User: A lysine on my target, a DUF5675 family protein from Hymenobacter, sits near both a glutamate and an arginine of my antibody Fv. What does the interface around it look like?

Target: MKTATLVVTRKWLSKKCTVGQLTLNGILFCYTLEDVVRKSGEAKVHSATAIPAGTYPVILNISNRFKKLMPLVQNVPGFAGVRIHPGNTAADTQGCLLVGLSKMQTNDKIYNSQAAYEQLMAKLVEFDRITLTIQ

Starting design: VH: QVQLQESGPGLVKPSETLSLTCAVSGYSIAPGVLYGWIRQPPGKGLEWIGSILKNGYTDYNPSLKSRVTISVDTSKNQFSLKLSSVTAADTAVYYCAGIDFLPSYSENWGQGTLVTVSS VL: QSVLTQPPSVSAAPGQKVTISCSGSSSNIGRSPVSWYQQLPGTAPKRLIYDNNKRPSGIPDRFSGSKSGTSATLGITGLQTGDEADYYCGTGDRSTYEVFGGGTKLEIK

Predicted structure:
């Protein structure tokens, strides 16, 4: 059984978004962008709140909305339909995890998201099991 | 070169189960490819039936879901369609297809096979 | 009736251009990428356009696609007699990977 362990380390947290780094089996792979991380006691903002830190199973299946094979992050408390997909800014995420090859210096945008996504998917399809840890 | 070929009975009686197999040749069934079934009644348009991934995950057209089973057999390099309780409305050319999303979008279709539902 | 509405036919002369429309709703074209398929007589369909405006490898650039709101358009320039076919739009809907339009017959006169 071949396992992909994805770890997102949230590094640049702001009131606009959250930028981090993704490793695949311990090797730095790309940057990430999520919605704002909200603290315990802050109001959740629908479609603008990053998912809770934790470890989640991930499956690959077809998104009818995006008409492509995509990672689906499972068992996320309070969220449904959380995916890893291409996108550049917080406006693109709606609770999902975006990937990019580079980031803006101000940490509110990522770049080359389609290429990062395709490179990630090319690796993920070779594994039998996928987990995602957000930290 | 990837090739897909449908096989199965060309005539099925009403109320019985339509059963088709798609043989994949040229490459092994791959985890990054969506394997699907599409049908076309004679002289009419296309209808998506459903699909399967190598890992067994399926997606079915809701109008057919109660009657459809799609399965994959990696040891035979085949995937299949079963459609239960058929009627004359299920008479169509049935196509199998493989949709590869990586690295660039590509797809291969079988030539299609006519299945007639008649007593 | 098809979920996506296409004209039943269009015609043009060799060398001209043509557009084929596809009308849907907010539950399909309005939220999901559009594909276009060519079906030559007696053959299986072939995807010409995916993701609204992208061409699979081997599809010439005289085929183009666009999407605005709940409508999509296939454009074909430099028409050749070999382009005579049925053309289908398709897109995702909430619960299925693909819903197809009713098809448009292109006649080259």
């Amino acid at each position: 059984m071949k396992t992909a362990t994805l770890v997102v380390t949230r590094k640049w947290l702001s009131k606009k978004c959250t930028v981090g780094q993704l490793t695949l089996n311990g090797i730095l792979f790309c940057y990430t962008l999520e919605d704002v991380v909200r603290k315990s006691g802050e109001a959740k903002v629908h479609s603008a709140t990053a998912i809770p830190a934790g470890t989640y199973p991930v499956i690959l299946n077809i998104s009818n909305r995006f008409k492509k094979l995509m990672p689906l992050v499972q068992n996320v408390p309070g969220f449904a339909g959380v995916r890893i997909h291409p996108g550049n800014t917080a406006a693109d995420t709606q609770g999902c995890l975006l990937v990019g090859l580079s980031k803006m210096q101000t940490n509110d945008k990522i770049y080359n998201s389609q290429a990062a996504y395709e490179q990630l998917m090319a690796k993920l399809v070779e594994f039998d099991r996928i987990t995602l840890t957000i930290q | 070169q990837v090739q897909l070929q449908e096989s199965g009975p060309g005539l099925v009686k009403p109320s019985e189960t339509l059963s088709l197999t798609c043989a994949v040749s040229g490459y092994s069934i791959a985890p990054g490819v969506l394997y699907g079934w599409i049908r076309q009644p004679p002289g009419k348009g296309l209808e998506w039936i459903g699909s399967i991934l190598k890992n067994g995950y399926t997606d079915y057209n809701p109008s057919l879901k109660s009657r459809v089973t799609i399965s994959v057999d990696t040891s035979k390099n085949q995937f299949s369609l079963k459609l239960s309780s058929v009627t004359a409305a299920d008479t169509a050319v049935y196509y199998c297809a493989g949709i590869d999303f990586l690295p660039s979008y590509s797809e291969n279709w079988g030539q299609g096979t006519l299945v007639t539902v008649s007593s | 009736q098809s979920v996506l509405t296409q004209p039943p036919s269009v015609s043009a002369a060799p060398g001209q251009k043509v557009t084929i429309s596809c009308s849907g709703s907010s539950s399909n074209i309005g939220r999901s990428p559009v594909s276009w398929y060519q079906q030559l007589p007696g053959t299986a369909p072939k995807r010409l356009i995916y993701d609204n405006n992208k061409r699979p490898s081997g599809i010439p650039d005289r085929f183009s696609g666009s999407k605005s709101g709940t409508s999509a358009t296939l454009g074909i320039t430099g028409l050749q007699t070999g382009d005579e076919a049925d053309y289908y739009c398709g897109t995702g809907d909430r619960s299925t990977y693909e819903v197809f339009g009713g098809g448009t017959k292109l006649e080259i006169k």

Expert: All structures and binding effects here are computed predictions, not experimental findings. Numbering is sequential along each chain; H: and L: mark the antibody's heavy and light chains, and unprefixed residues are the target's.

That lysine, Lys67, forms a salt bridge with L:Glu98, rests against L:Pro33 and L:Tyr97, and lies near the like-charged L:Arg47. The light chain also meets the preceding loop of Asn64, Arg65 and Phe66. The heavy chain covers mostly nonpolar ground: Ile59, Ile62, Lys68 and Leu69 in strands, and the helical Met121 and Val125.

User: For the first trial, where does H:p.Tyr57Trp land relative to the starting design?

Expert: Above it, in the predictions. In CDR-H2, the tyrosine lies against Ile59, whereas the tryptophan meets Asn61 and Ile62, so its broader ring may cover this strand better. Elsewhere, a backbone hydrogen bond to Asn64 passes from L:Tyr97 to L:Ser95, L:Arg31 eases off Arg65, and L:Arg47 is no longer close to Lys67. This variant becomes the incumbent, the best design so far, on which trials build until it is beaten.

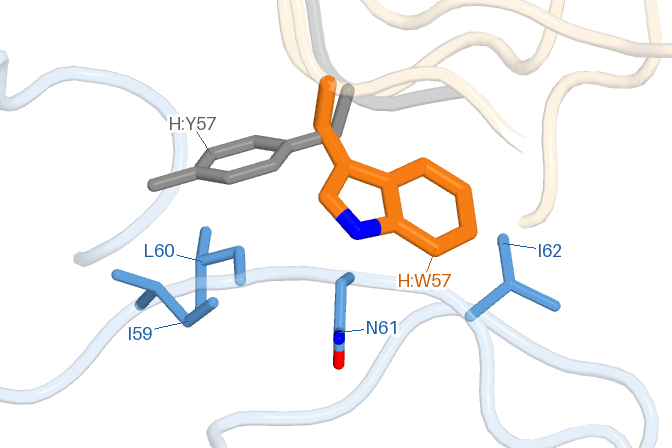
H:p.Tyr57Trp beside Ile59, Leu60, Asn61 and Ile62, with the old side chain gray, the new one orange and target residues blue. Dashes in these pictures mark polar contacts in a single prediction; the description keeps to bonds found in a majority of the models.

User: Does H:p.Leu34Tyr compromise binding relative to the incumbent?

Expert: Yes, it is predicted to compromise it severely. The CDR-H1 leucine sits against Ile62, and with tyrosine the complex cannot be placed reliably. A longer, rigid ring with a polar tip may not fit there, though that is only an inference.

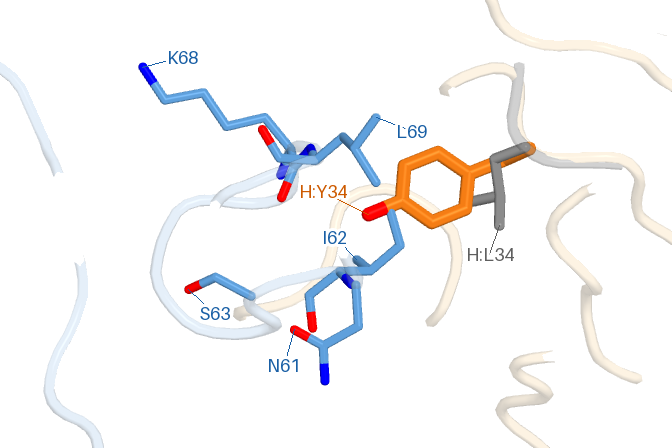
H:p.Leu34Tyr laid onto the incumbent's pose, near Asn61, Ile62, Ser63, Lys68 and Leu69.

User: What happens to binding if we go with L:p.Glu98Gln?

Expert: Predicted binding gets much weaker. The salt bridge from this CDR-L3 position to Lys67 becomes a hydrogen bond, and the antibody shifts on the target. Glutamine is nearly the same size as glutamate but neutral, which suggests that the charge matters.

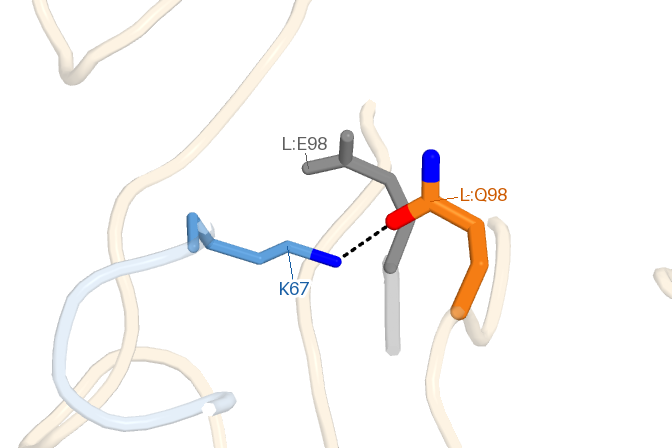
L:p.Glu98Gln beside Lys67.

User: I only have budget for variants that improve binding. Does H:p.Gly32Arg qualify?

Expert: It doesn't; predicted binding is flat. The CDR-H1 glycine only grazes Leu69 and Val125. Arginine settles against Val125, but neighbouring H:Pro31 loses its contact with that residue, so the gain and loss may cancel.

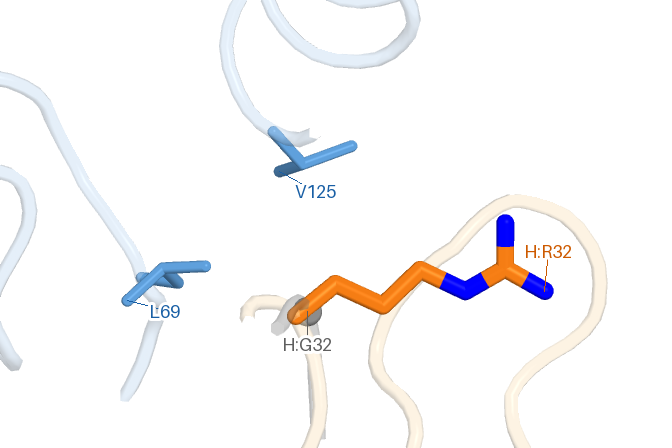
H:p.Gly32Arg near Leu69 and Val125.

User: Where does H:p.Trp57Ala land relative to the incumbent?

Expert: Below it, as modelled. Tryptophan covers Asn61 and Ile62, while alanine keeps no lasting contact with the target. Together with the tyrosine comparison, this suggests that the position rewards a large surface able to reach those residues. The tryptophan stays.

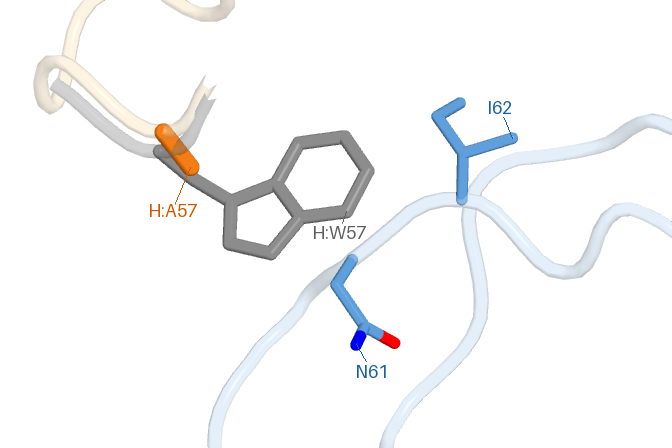
H:p.Trp57Ala near Asn61 and Ile62.

User: Does H:p.Gly32Ser compromise binding?

Expert: No, it's a predicted improvement, and it joins H:Trp57 in the incumbent. Like glycine, serine only brushes Leu69 and Val125. The gains appear in CDR-H2, where H:Leu53 now meets Asn61 and H:Asn55 hydrogen bonds to the backbone of Leu60. Replacing a flexible glycine may help seat the neighbouring loop, an indirect effect that the arginine variant doesn't show.

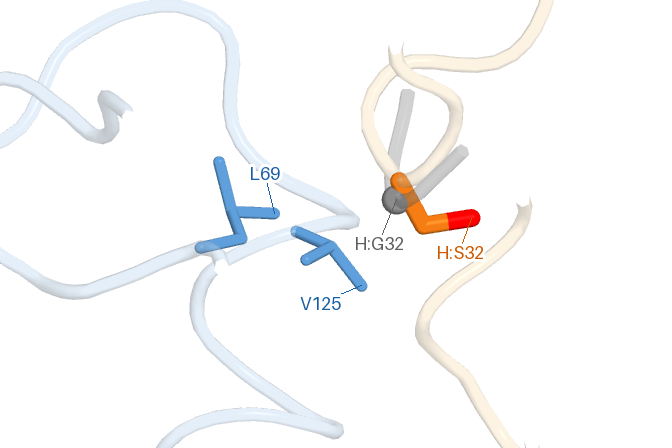
H:p.Gly32Ser near Leu69 and Val125.

User: What happens to binding with L:p.Pro33Gly?

Expert: Nothing really; it's predicted to be roughly unchanged, so the proline stays. In CDR-L1, proline rests on Phe66 and Lys67, while glycine merely skims Arg65 and Lys67. L:Ser32 may compensate by leaning on Arg65 and hydrogen bonding to its backbone. The backbone bond to Asn64 also moves from L:Ser95 to L:Arg94.

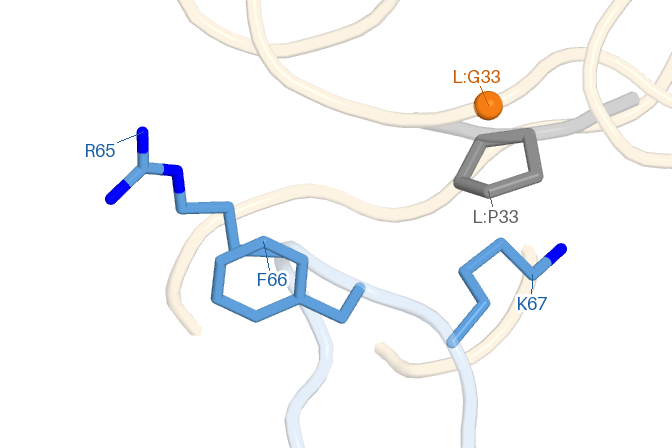
L:p.Pro33Gly beside Arg65, Phe66 and Lys67.

User: Does L:p.Thr96Lys qualify for a budget limited to improvements?

Expert: It doesn't; computed binding is flat. Threonine and lysine alike make only glancing contact with Asn64 from CDR-L3, so the added charge has no evident partner. L:Arg31 gains contact with Arg65 and L:Ser32 bonds to that residue's backbone, while L:Ser95 loses its bond to Asn64.

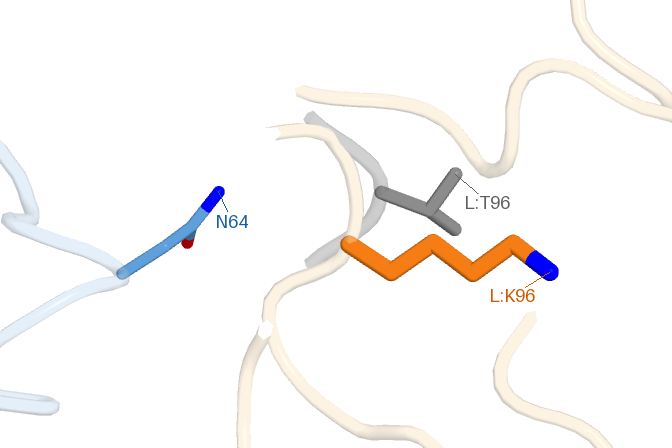
L:p.Thr96Lys near Asn64.

User: Where does H:p.Ser32Thr land against the incumbent?

Expert: On par, by prediction, so serine is kept. Threonine, larger by a methyl group, presses on Val125 where serine only brushes it, but H:Leu102 loses its own contact there. As with arginine, reaching Val125 from this position seems to come at another residue's expense.

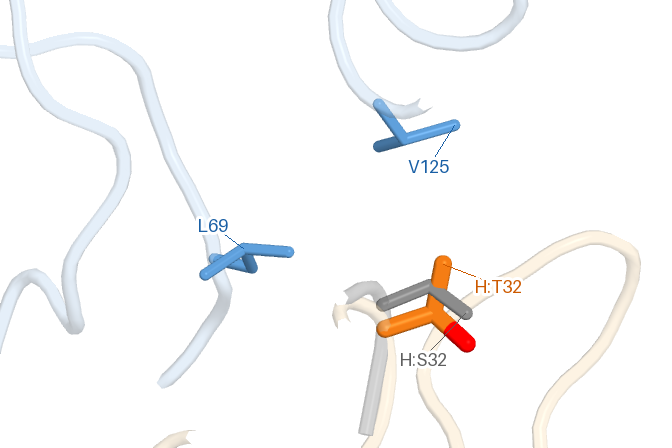
H:p.Ser32Thr near Leu69 and Val125.

User: Does L:p.Glu98Lys compromise binding?

Expert: Yes, the predicted loss is large. The glutamate that pairs with Lys67 is gone, and no dependable binding arrangement emerges. A lysine would presumably repel Lys67. Since neutral glutamine also fares badly, both trials point to a need for negative charge here.

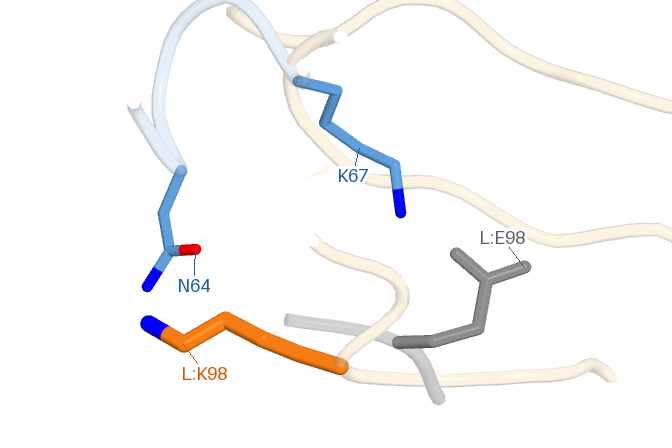
L:p.Glu98Lys laid onto the incumbent's pose, near Asn64 and Lys67.

User: What happens if we go with H:p.Pro31Leu?

Expert: Modelled binding is roughly unchanged, and the incumbent stands. In CDR-H1, leucine keeps proline's contact with Val125 and also reaches Leu60. Changes in the light chain may offset that: although L:Arg31 settles against Arg65, L:Arg47 comes close to the like-charged Lys67, and the backbone bonds from L:Ser95 to Asn64 and from L:Tyr97 to Lys67 disappear.

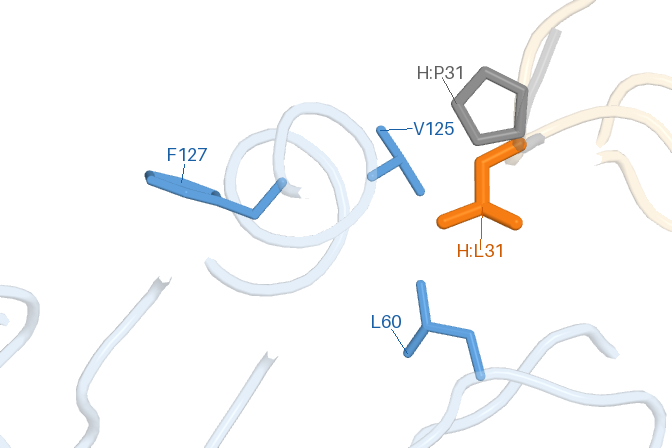
H:p.Pro31Leu near Leu60, Val125 and Phe127.

User: Does H:p.Leu53Ala qualify for my budget?

Expert: It doesn't; predicted binding goes down sharply. The CDR-H2 leucine spans Asn61 and Leu69, and the alanine variant has no trustworthy placement on the target. A methyl group is probably too short to fill the space against those strand residues.

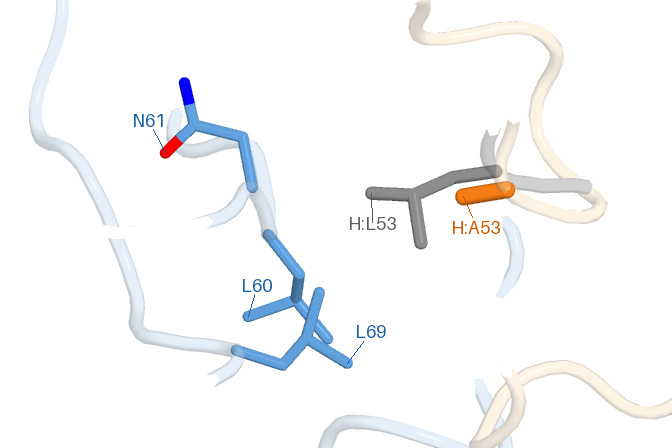
H:p.Leu53Ala near Leu60, Asn61 and Leu69.

User: Where does H:p.Leu34Asp land relative to the incumbent?

Expert: Far below it, in the predictions. Leucine gives Ile62 a nonpolar partner, whereas with aspartate the structure of the complex is uncertain. Burying a charge against isoleucine is likely to be costly. Alongside the tyrosine result, this suggests that both shape and hydrophobicity matter here.

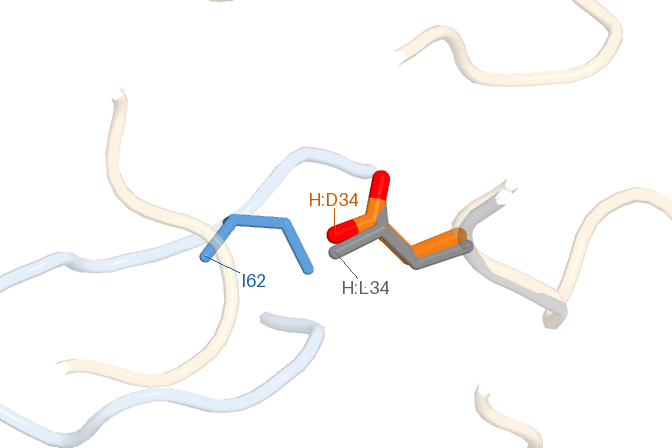
H:p.Leu34Asp laid onto the incumbent's pose, beside Ile62.

User: Does L:p.Arg31Tyr compromise binding?

Expert: No, it's a computed improvement, and it is carried into the incumbent. The CDR-L1 arginine hardly reaches Arg65, while tyrosine lies against both Asn64 and Arg65. The backbone hydrogen bond to Asn64 moves from L:Ser95 to L:Asp93. A neutral aromatic ring plausibly suits this loop because it offers a flat surface without setting one positive charge beside another.

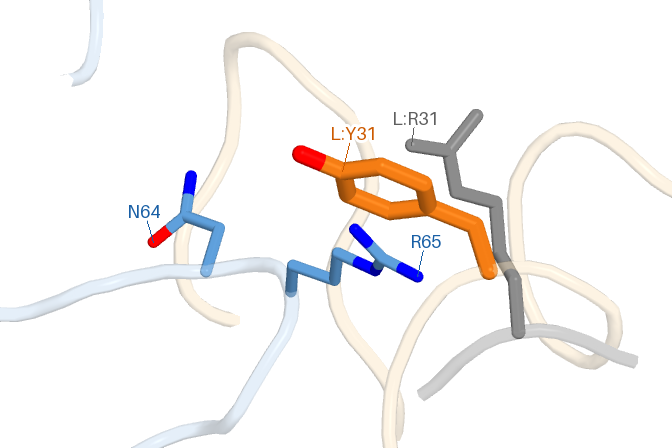
L:p.Arg31Tyr beside Asn64 and Arg65.

User: What happens to binding with L:p.Arg94Glu?

Expert: Nothing really; it's expected to stay about the same, so arginine remains. Either residue only skirts Asn64 from CDR-L3, and no other contacts change. Reversing a charge probably matters little when the side chain has no close partner on the target.

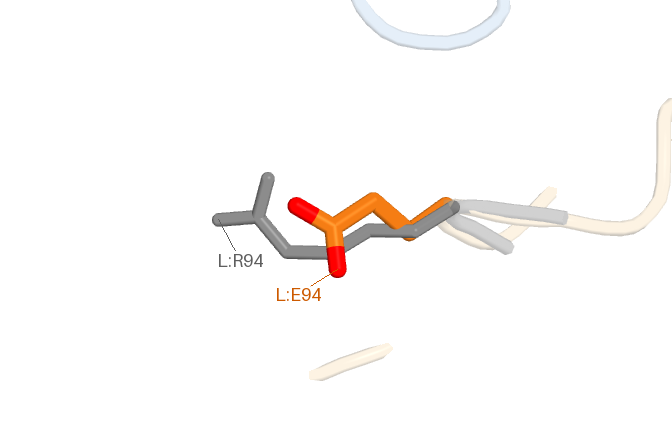
L:p.Arg94Glu, with no target residue close enough to be drawn.

User: On the same budget, does H:p.Leu53Trp qualify?

Expert: It doesn't; modelled binding drops steeply. Tryptophan keeps leucine's contact with Leu69 but exchanges Asn61 for Ile62. H:Trp57 moves from Ile62 to Ile59, and H:Asn55 loses its bond to the Leu60 backbone. The bulky ring appears to crowd its CDR-H2 neighbours. With alanine also faring badly, the position seems to need an intermediate size.

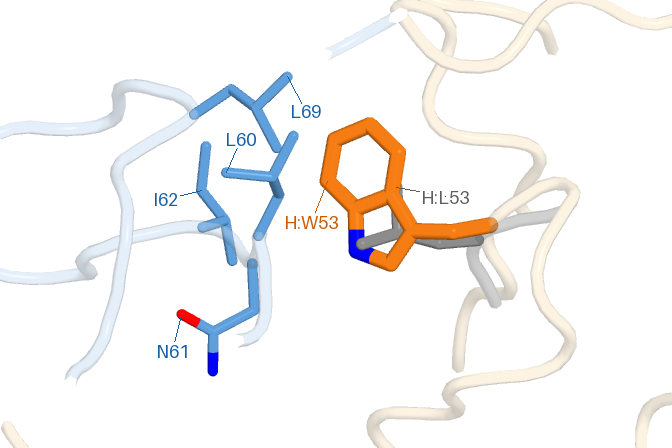
H:p.Leu53Trp among Leu60, Asn61, Ile62 and Leu69.

User: Which design comes out best overall?

Expert: The one combining H:p.Tyr57Trp, H:p.Gly32Ser and L:p.Arg31Tyr. It is predicted to be far better than the starting design, and its interface is modelled with confidence.

Final design: VH: QVQLQESGPGLVKPSETLSLTCAVSGYSIAPSVLYGWIRQPPGKGLEWIGSILKNGWTDYNPSLKSRVTISVDTSKNQFSLKLSSVTAADTAVYYCAGIDFLPSYSENWGQGTLVTVSS VL: QSVLTQPPSVSAAPGQKVTISCSGSSSNIGYSPVSWYQQLPGTAPKRLIYDNNKRPSGIPDRFSGSKSGTSATLGITGLQTGDEADYYCGTGDRSTYEVFGGGTKLEIK

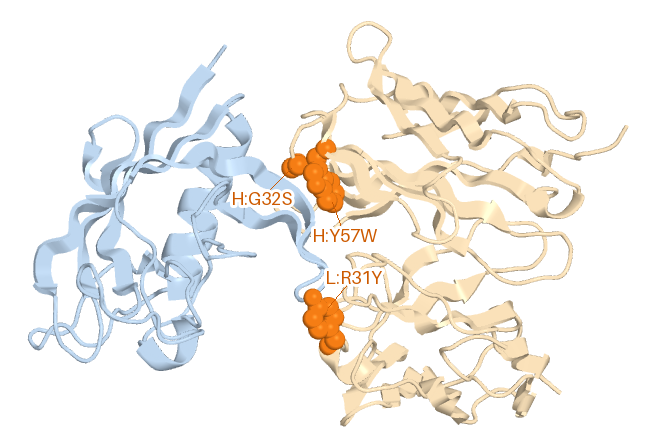
The whole final complex, with the target pale blue, the antibody pale orange and the side chains that differ from the start as orange spheres.

User: So what does this target want from a binder?

Expert: The predictions favor a closely fitted hydrophobic surface over Ile62 and Leu69, together with a negative charge facing Lys67. That means leucine-sized nonpolar side chains at H:Leu34 and H:Leu53, a broad aromatic ring at H:Trp57 and a carboxylate at L:Glu98. They also favor a neutral aromatic at L:Tyr31, against Asn64 and Arg65, and a small hydroxyl-bearing residue at H:Ser32, where threonine does about as well. H:Asn55, H:Phe101, H:Leu102 and L:Tyr97 also line the modelled interface, although no trial tests them directly.

The predictions argue against neutralizing or reversing the charge of L:Glu98, putting a larger ring or a charge at H:Leu34, making H:Leu53 much smaller or larger, and trimming H:Trp57. They show little to gain from changing charge at the peripheral L:Arg94 and L:Thr96, or from new contacts around Val125 that come with losses elsewhere.